Client: The target is a helix-turn-helix DNA-binding protein from Mitsuokella: MSVILEQLIQRRKELHISQKEVARRMKTGQTTIARIETGARSPKLETVERFAQALGCDIVLKRND

The starting antibody Fv is: VH: EVQLVESGGGLVQPGGSLRLSCAASGFSISSYGIHWVRQAPGKGLEWVAAIIISIDTTYYADSVKGRFTISADTSKNTAYLQMNSLRAEDTAVYYCSRADKSFILDVWGQGTLVTVSS VL: DIQMTQSPSSLSASVGDRVTITCRASQDIRKDVAWYQQKPGKAPKLLIYSASTLESGVPSRFSGSRSGTDFTLTISSLQPEDFATYYCQQENDFPFTFGQGTKVEIK

In silico complex, binder last:
């Protein structure tokens, strides 16, 4: 499970949002969200970005200094 | 002191209605999830409903959908459970509880008894 | 919905015994399990969350563990005040669901 996916799962729980509601916001099925969260399949980056958007978040690059 | 106090329980006939209150003190209900969990006599815990004011969202167990409505009045720092079309299987002690930043119920009230009987 | 199957339904033990209570989740829920203690006539009290993290103020004789979809609450040395019913709860998704409970009686 990638660090970004773990952060998204934690953020969903912090916001008290169900997997069904995330799926509704992403216009996909709840089973798709459940499989992403369990690590049953690795999602495409575009899907990860849409997950973040459903939670009111953006994914950004941070430079190493 | 963080506290939740339930009220409004009582005896009601099948098909009847009852409204429970959950008064909070020591924190704002706008900042937490407020949940109802019930326990039938001699039985286990069953989650009933939740209201998340910050995202204007409610959730219900399938067993109560269409019959129960959870709401809140932030000016009174109080959540409510309106129970309609009550059935014998709704007989239980009803607890309200608070969830912080996760799905963990860290503060519970003392409970209020609802008895649905002919 | 995620079902939590808890066992045993009851047990009797002596003070000082090691007690183990198990919950099985119907699907992978990661480490998202909380444990509650309920004494007669009282509301439940949170003991453990995230499978193994003790809530503040909970005695260290309580511990939690995970193996796949199996979750365990252990009391390393049972005390008289541990007479209670214990519940697991999945904290993964709505609707919230609880195990059926385990009543611990002190001999």
């Amino acid at each position: 499970m990638s660090v970004i996916l773990e952060q998204l799962i934690q953020r969903r729980k912090e916001l008290h949002i169900s997997q069904k509601e995330v799926a509704r916001r992403m216009k996909t099925g709840q089973t798709t969200i459940a499989r992403i969260e369990t690590g049953a399949r690795s999602p495409k980056l575009e899907t990860v970005e849409r997950f973040a958007q459903a939670l009111g978040c953006d994914i950004v690059l941070k430079r190493n200094d | 002191e963080v506290q939740l106090v339930e009220s409004g329980g009582g005896l009601v006939q099948p098909g009847g209605s009852l409204r429970l209150s959950c008064a909070a003190s020591g924190f704002s209900i706008s900042s937490y999830g407020i949940h109802w969990v019930r326990q039938a006599p001699g039985k286990g815990l069953e989650w009933v409903a939740a209201i998340i004011i910050s995202i204007d969202t409610t959730y219900y167990a399938d067993s109560v959908k269409g019959r129960f409505t959870i709401s809140a009045d932030t000016s009174k720092n109080t959540a409510y459970l309106q129970m309609n079309s009550l059935r014998a299987e709704d007989t239980a002690v009803y607890y309200c509880s608070r969830a912080d930043k996760s799905f963990i119920l860290d503060v519970w009230g003392q409970g209020t008894l609802v008895t649905v009987s002919s | 919905d995620i079902q939590m199957t808890q066992s045993p339904s009851s047990l009797s033990a002596s003070v000082g015994d090691r007690v183990t209570i198990t919950c099985r989740a119907s699907q992978d829920i990661r480490k998202d399990v909380a444990w509650y203690q309920q004494k007669p006539g009282k509301a439940p009290k949170l003991l453990i969350y995230s499978a193994s993290t003790l809530e503040s103020g909970v005695p260290s004789r309580f511990s939690g563990s995970r193996s796949g979809t199996d979750f365990t609450l252990t009391i390393s040395s049972l005390q008289p005040e541990d007479f209670a019913t214990y519940y697991c709860q999945q904290e993964n998704d709505f609707p919230f669901t609880f195990g059926q409970g385990t009543k611990v009686e002190i001999k």

Where do they meet?

Consultant: The site centres on the target's His16–Ser18 loop and nearby helical residues, including Arg12, Lys13 and Gln19. Binder residues carry VH or VL, the rest are the target's, and numbering is sequential along each chain. All structures and binding effects are computed, not measured.

Client: Is the VL Asp28Arg/Asp32Arg candidate a poorer binder than the starting parent sequence?

Consultant: No, it is predicted to be about equivalent, but docks differently. VL Arg28 loses the contact with Thr38, and VL Arg32 trades a Lys13 salt bridge for a spot near the like-charged Arg35. These contacts don't explain the tie. Only improvements are carried forward, so the parent sequence stays.

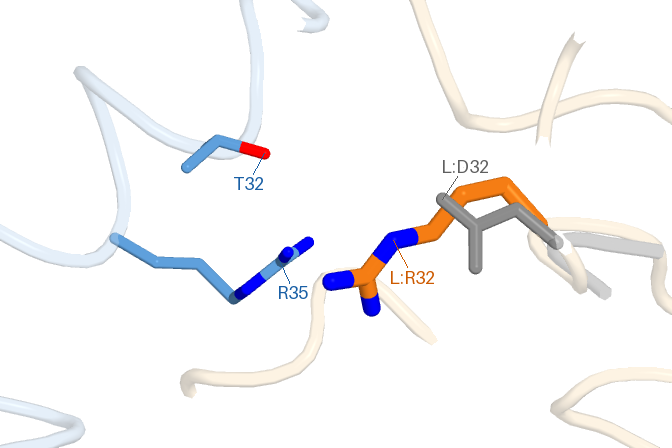
VL Asp32Arg near Thr32 and Arg35, with the old side chain gray, the new orange and target residues blue. The close-ups each come from a single predicted structure, whose polar contacts are dashed; only those that persist from model to model count as bonds in the text.

Client: I'm curious whether VL Asp32Glu/Asp93Phe holds the target more firmly.

Consultant: No, far less firmly in the prediction, with no reliable placement. VL Asp32 pairs with Lys13, and VL Asp93 with Arg12. Phenylalanine cannot replace that charge, though either edit could be responsible.

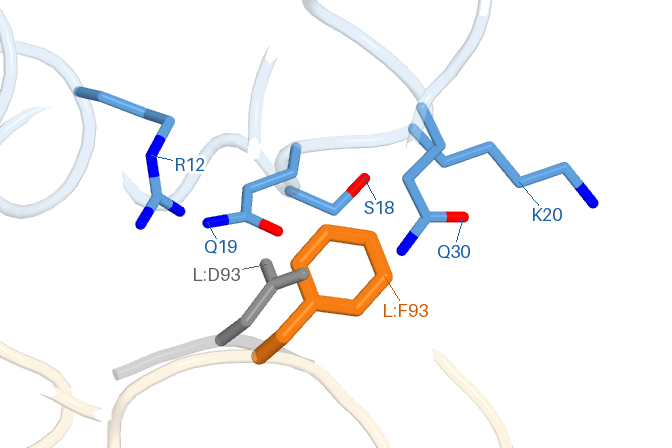
VL Asp93Phe overlaid near Arg12, Ser18, Gln19, Lys20 and Gln30.

Client: Rate VL Asp32Pro: helps, hurts, or neutral?

Consultant: It hurts predicted binding badly, leaving the docking uncertain. Proline removes the charge facing Lys13 and, since arginine is tolerated here in a paired edit, may also distort CDR-L1.

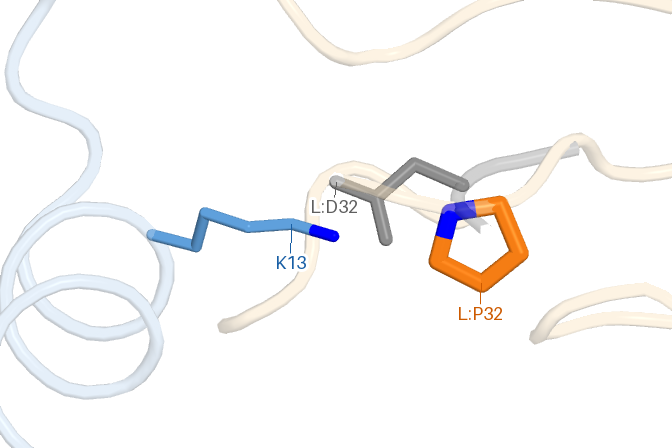
VL Asp32Pro overlaid near Lys13.

Client: Claim: VH Lys101Arg/VL Asp93Ser binds about as well as the parent sequence. True or false?

Consultant: False; it is modelled as far worse, with no dependable pose. VH Lys101 bonds to Glu14 through its backbone, which arginine could also do. I therefore suspect the loss of VL Asp93's salt bridge to Arg12.

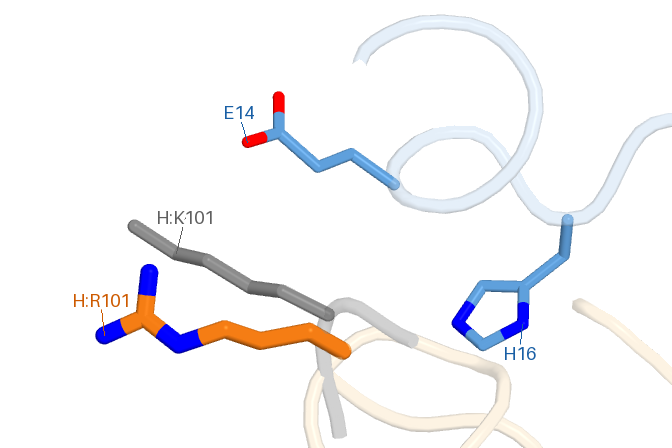
VH Lys101Arg overlaid near Glu14 and His16.

Client: Is VH Phe103Tyr a poorer binder?

Consultant: Yes, far poorer by prediction, and its placement is unresolved. VH Phe103, in CDR-H3, rests against Lys13 and His16, where an added hydroxyl may lack room or a partner.

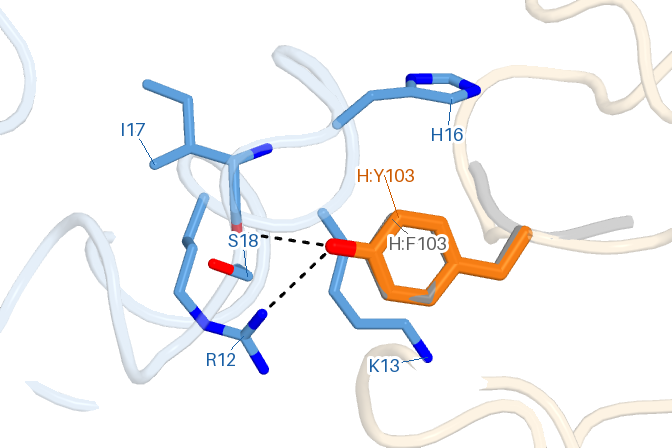
VH Phe103Tyr with Arg12, Lys13, His16, Ile17 and Ser18.

Client: Does VH Tyr59Gly/VL Arg30Glu leave the target bound more firmly?

Consultant: No, the computed hold is much weaker, with no clear docking. VH Tyr59 hydrogen-bonds to the His16 and Ser18 backbone, while VL Arg30 pairs with Glu6. Removing the ring or reversing the charge could each be costly.

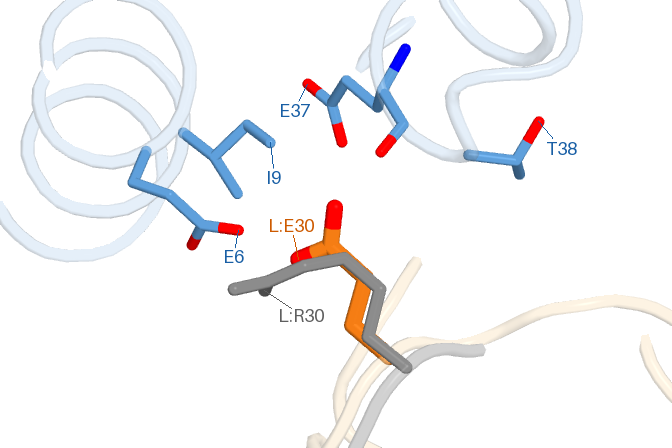
VL Arg30Glu overlaid near Glu6, Ile9, Glu37 and Thr38.

Client: How would you rate VL Asp28Asn/Phe94Leu?

Consultant: About neutral, as predicted binding goes. VL Asn28 still meets Thr38, but VL Leu94 only grazes His16 and Ser18, and VL Glu91 loses its Lys13 salt bridge. New contacts, VH Ile55 with Leu15 and VL Asn92 with Gln19, may compensate.

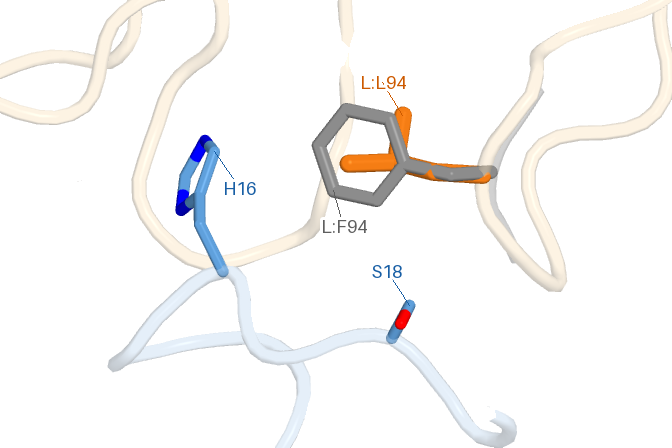
VL Phe94Leu with His16 and Ser18.

Client: True or false: VH Ser102Asn/VL Glu91Asp roughly matches the parent sequence?

Consultant: False; predicted binding is far worse, without a trustworthy pose. In the parent sequence, VH Ser102 skims Lys13 and His16, while VL Glu91 salt-bridges Lys13. Those contacts don't reveal which edit matters.

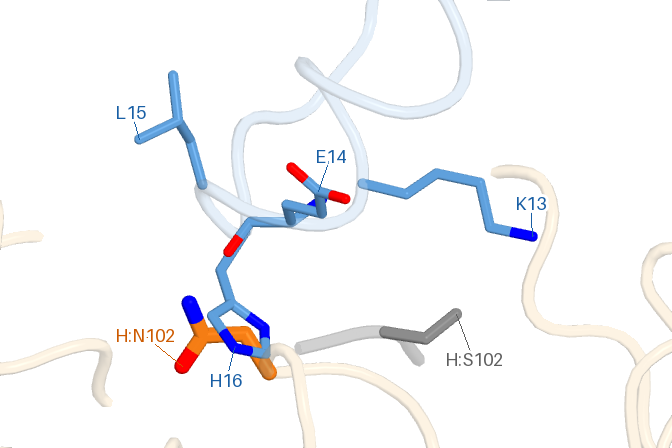
VH Ser102Asn overlaid near Lys13, Glu14, Leu15 and His16.

Client: Is VH Ile52Val/Ala99Ser a poorer binder?

Consultant: No, it is predicted to be far better, and becomes the parent sequence. VH Val52 keeps the packing against His16, and VH Ser99 hydrogen-bonds to that histidine, which alanine hardly reaches. VH Ile55 gains Ile17, although VL Glu91 loses its Lys13 salt bridge. Satisfying His16's polar groups plausibly helps, but neither edit is isolated.

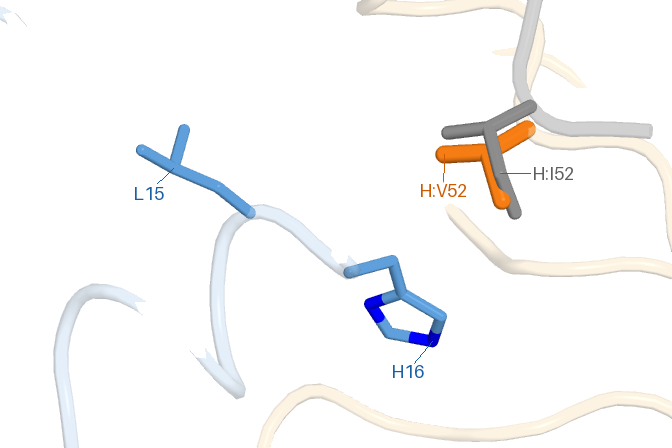
VH Ile52Val with Leu15 and His16.

Client: I'd like to know whether VH Ser28Thr gives a firmer hold.

Consultant: No, about as firm in the model. Neither side chain at this CDR-H1 position makes lasting contact with the target.

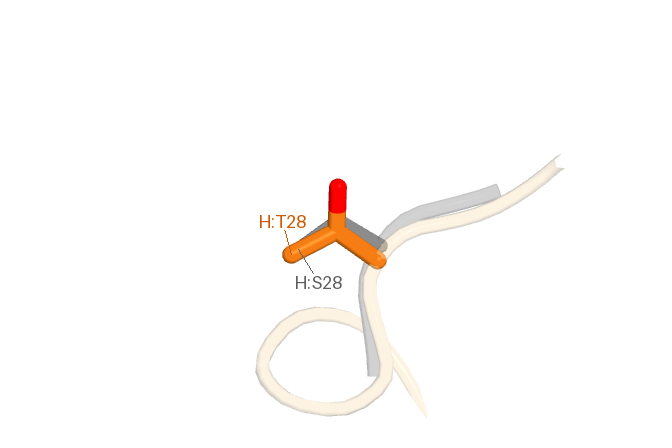
VH Ser28Thr, with no target residue close enough to draw.

Client: Does VH Gly33Thr/Ser102Pro help, hurt, or neither?

Consultant: It is expected to hurt greatly, and no convincing pose emerges. VH Ser102 now hydrogen-bonds to Gln10, which proline's side chain cannot do. VH Gly33 lies beside His16, where threonine may crowd it.

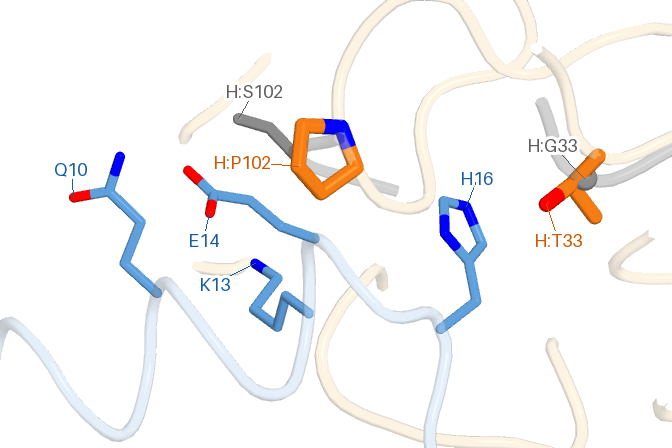
VH Gly33Thr/Ser102Pro with Gln10, Lys13, Glu14 and His16.

Client: Claim: VH Phe103Asp and the parent sequence bind about equally. True?

Consultant: False; the candidate is computed to bind far worse, with uncertain docking. Aspartate might seem to suit Lys13, but it removes the ring lying against Lys13 and His16. With tyrosine also failing, this spot seems to want a nonpolar ring.

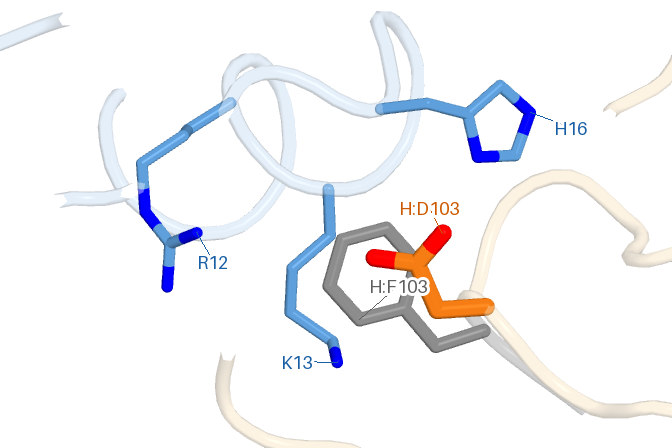
VH Phe103Asp with Arg12, Lys13 and His16.

Client: Is VH Tyr59Arg/VL Asp28Leu a poorer binder?

Consultant: Yes, much poorer in the prediction. VL Leu28 keeps Thr38, but VH Arg59 bonds to the backbone of Leu15 and His16 rather than His16 and Ser18. The pose shifts, and His16 loses its VH Val52 packing and a VH Ser99 hydrogen bond, which probably explains the drop.

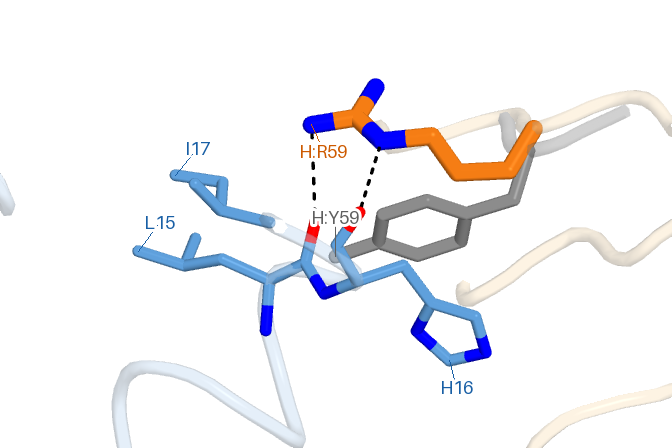
VH Tyr59Arg overlaid near Leu15, His16 and Ile17.

Client: I wonder whether VH Ser102Lys/VL Glu91Asp binds more firmly.

Consultant: Yes, it is predicted to, and it becomes the parent sequence. VH Lys102 gives up the Gln10 hydrogen bond, while VL Asp91 restores the Lys13 salt bridge. The shorter acid may fit better here, but it also appears in the failed candidate with VH Asn102, so context seems to matter.

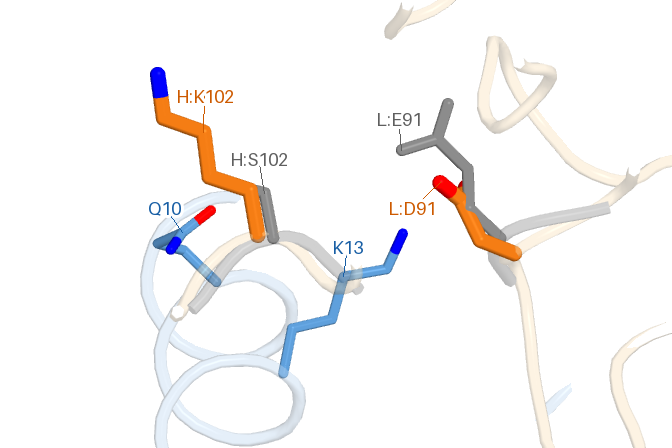
VH Ser102Lys/VL Glu91Asp with Gln10 and Lys13.

Client: Rate VL Asn92Thr/Asp93Ile.

Consultant: It hurts modelled binding severely, leaving no credible placement. Both original CDR-L3 residues engage Arg12, and VL Asp93 also bonds to Gln19 and Gln30. Isoleucine offers no polar side chain, although threonine may share the blame.

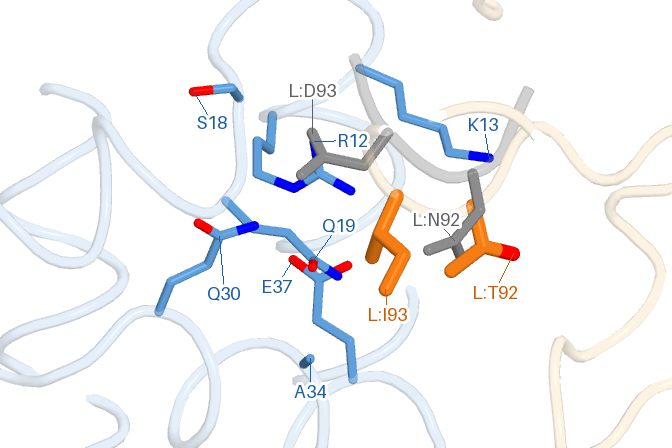
VL Asn92Thr/Asp93Ile with target residues including Arg12, Ser18, Gln19 and Gln30.

Client: True or false: VL Asp28Tyr binds about as well as the parent sequence?

Consultant: False; it is predicted to bind better and is carried forward. VL Tyr28 still lies against Thr38, perhaps offering a broader surface. VL Asp32 gains packing with Lys13, but VH Lys101 loses Glu14 and VH Lys65 nears the like-charged Lys20, so the contacts only partly explain the gain.

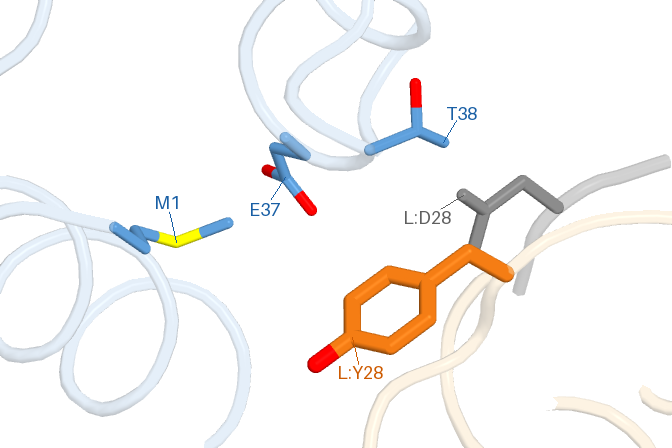
VL Asp28Tyr with Met1, Glu37 and Thr38.

Client: Is VH Gly33Glu a poorer binder?

Consultant: Yes, far poorer as computed, with the docking unresolved. VH Gly33 only brushes His16, but as with threonine, there may be no room for a larger residue.

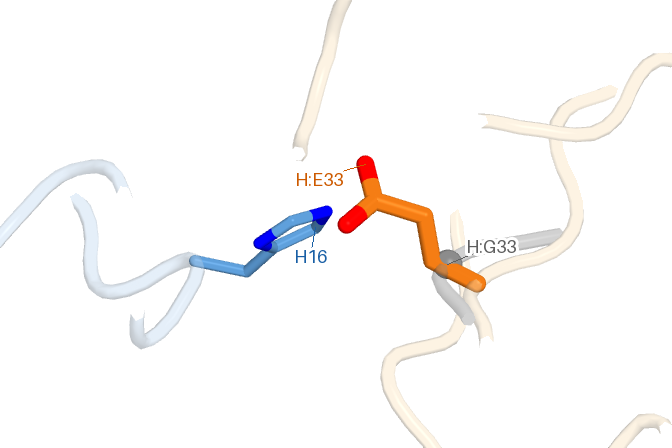
VH Gly33Glu overlaid near His16.

Client: Which design is best overall?

Consultant: The one carrying VH Ile52Val/Ala99Ser/Ser102Lys and VL Asp28Tyr/Glu91Asp. It has a confidently modelled interface and is predicted to bind far better than the start: VH: EVQLVESGGGLVQPGGSLRLSCAASGFSISSYGIHWVRQAPGKGLEWVAAIVISIDTTYYADSVKGRFTISADTSKNTAYLQMNSLRAEDTAVYYCSRSDKKFILDVWGQGTLVTVSS VL: DIQMTQSPSSLSASVGDRVTITCRASQYIRKDVAWYQQKPGKAPKLLIYSASTLESGVPSRFSGSRSGTDFTLTISSLQPEDFATYYCQQDNDFPFTFGQGTKVEIK

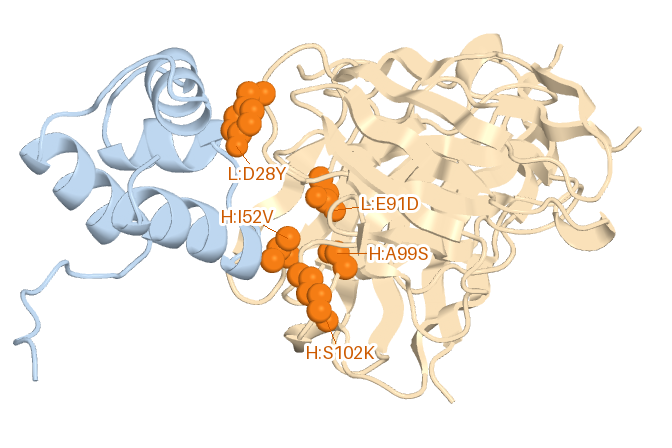
The final complex, with the target pale blue, the binder pale orange and changed side chains as orange spheres.

Client: What does this target want from a binder?

Consultant: The predictions favor enclosing His16 with nonpolar VH Val52, VH Phe103 and VL Phe94, plus a small hydrogen-bonding VH Ser99, while VH Tyr59 holds the target loop's backbone. They favor acids facing the basic helix residues: VL Asp32 and VL Asp91 for Lys13, and VL Asp93 for Arg12. At the edge, VL Arg30 pairs with Glu6, and VL Tyr28 suits Thr38.

They disfavor tyrosine or aspartate at VH 103, larger residues at VH 33, and proline at VL 32. Replacing VH Tyr59 or VL Asp93 also looks costly, though that evidence comes only from paired edits.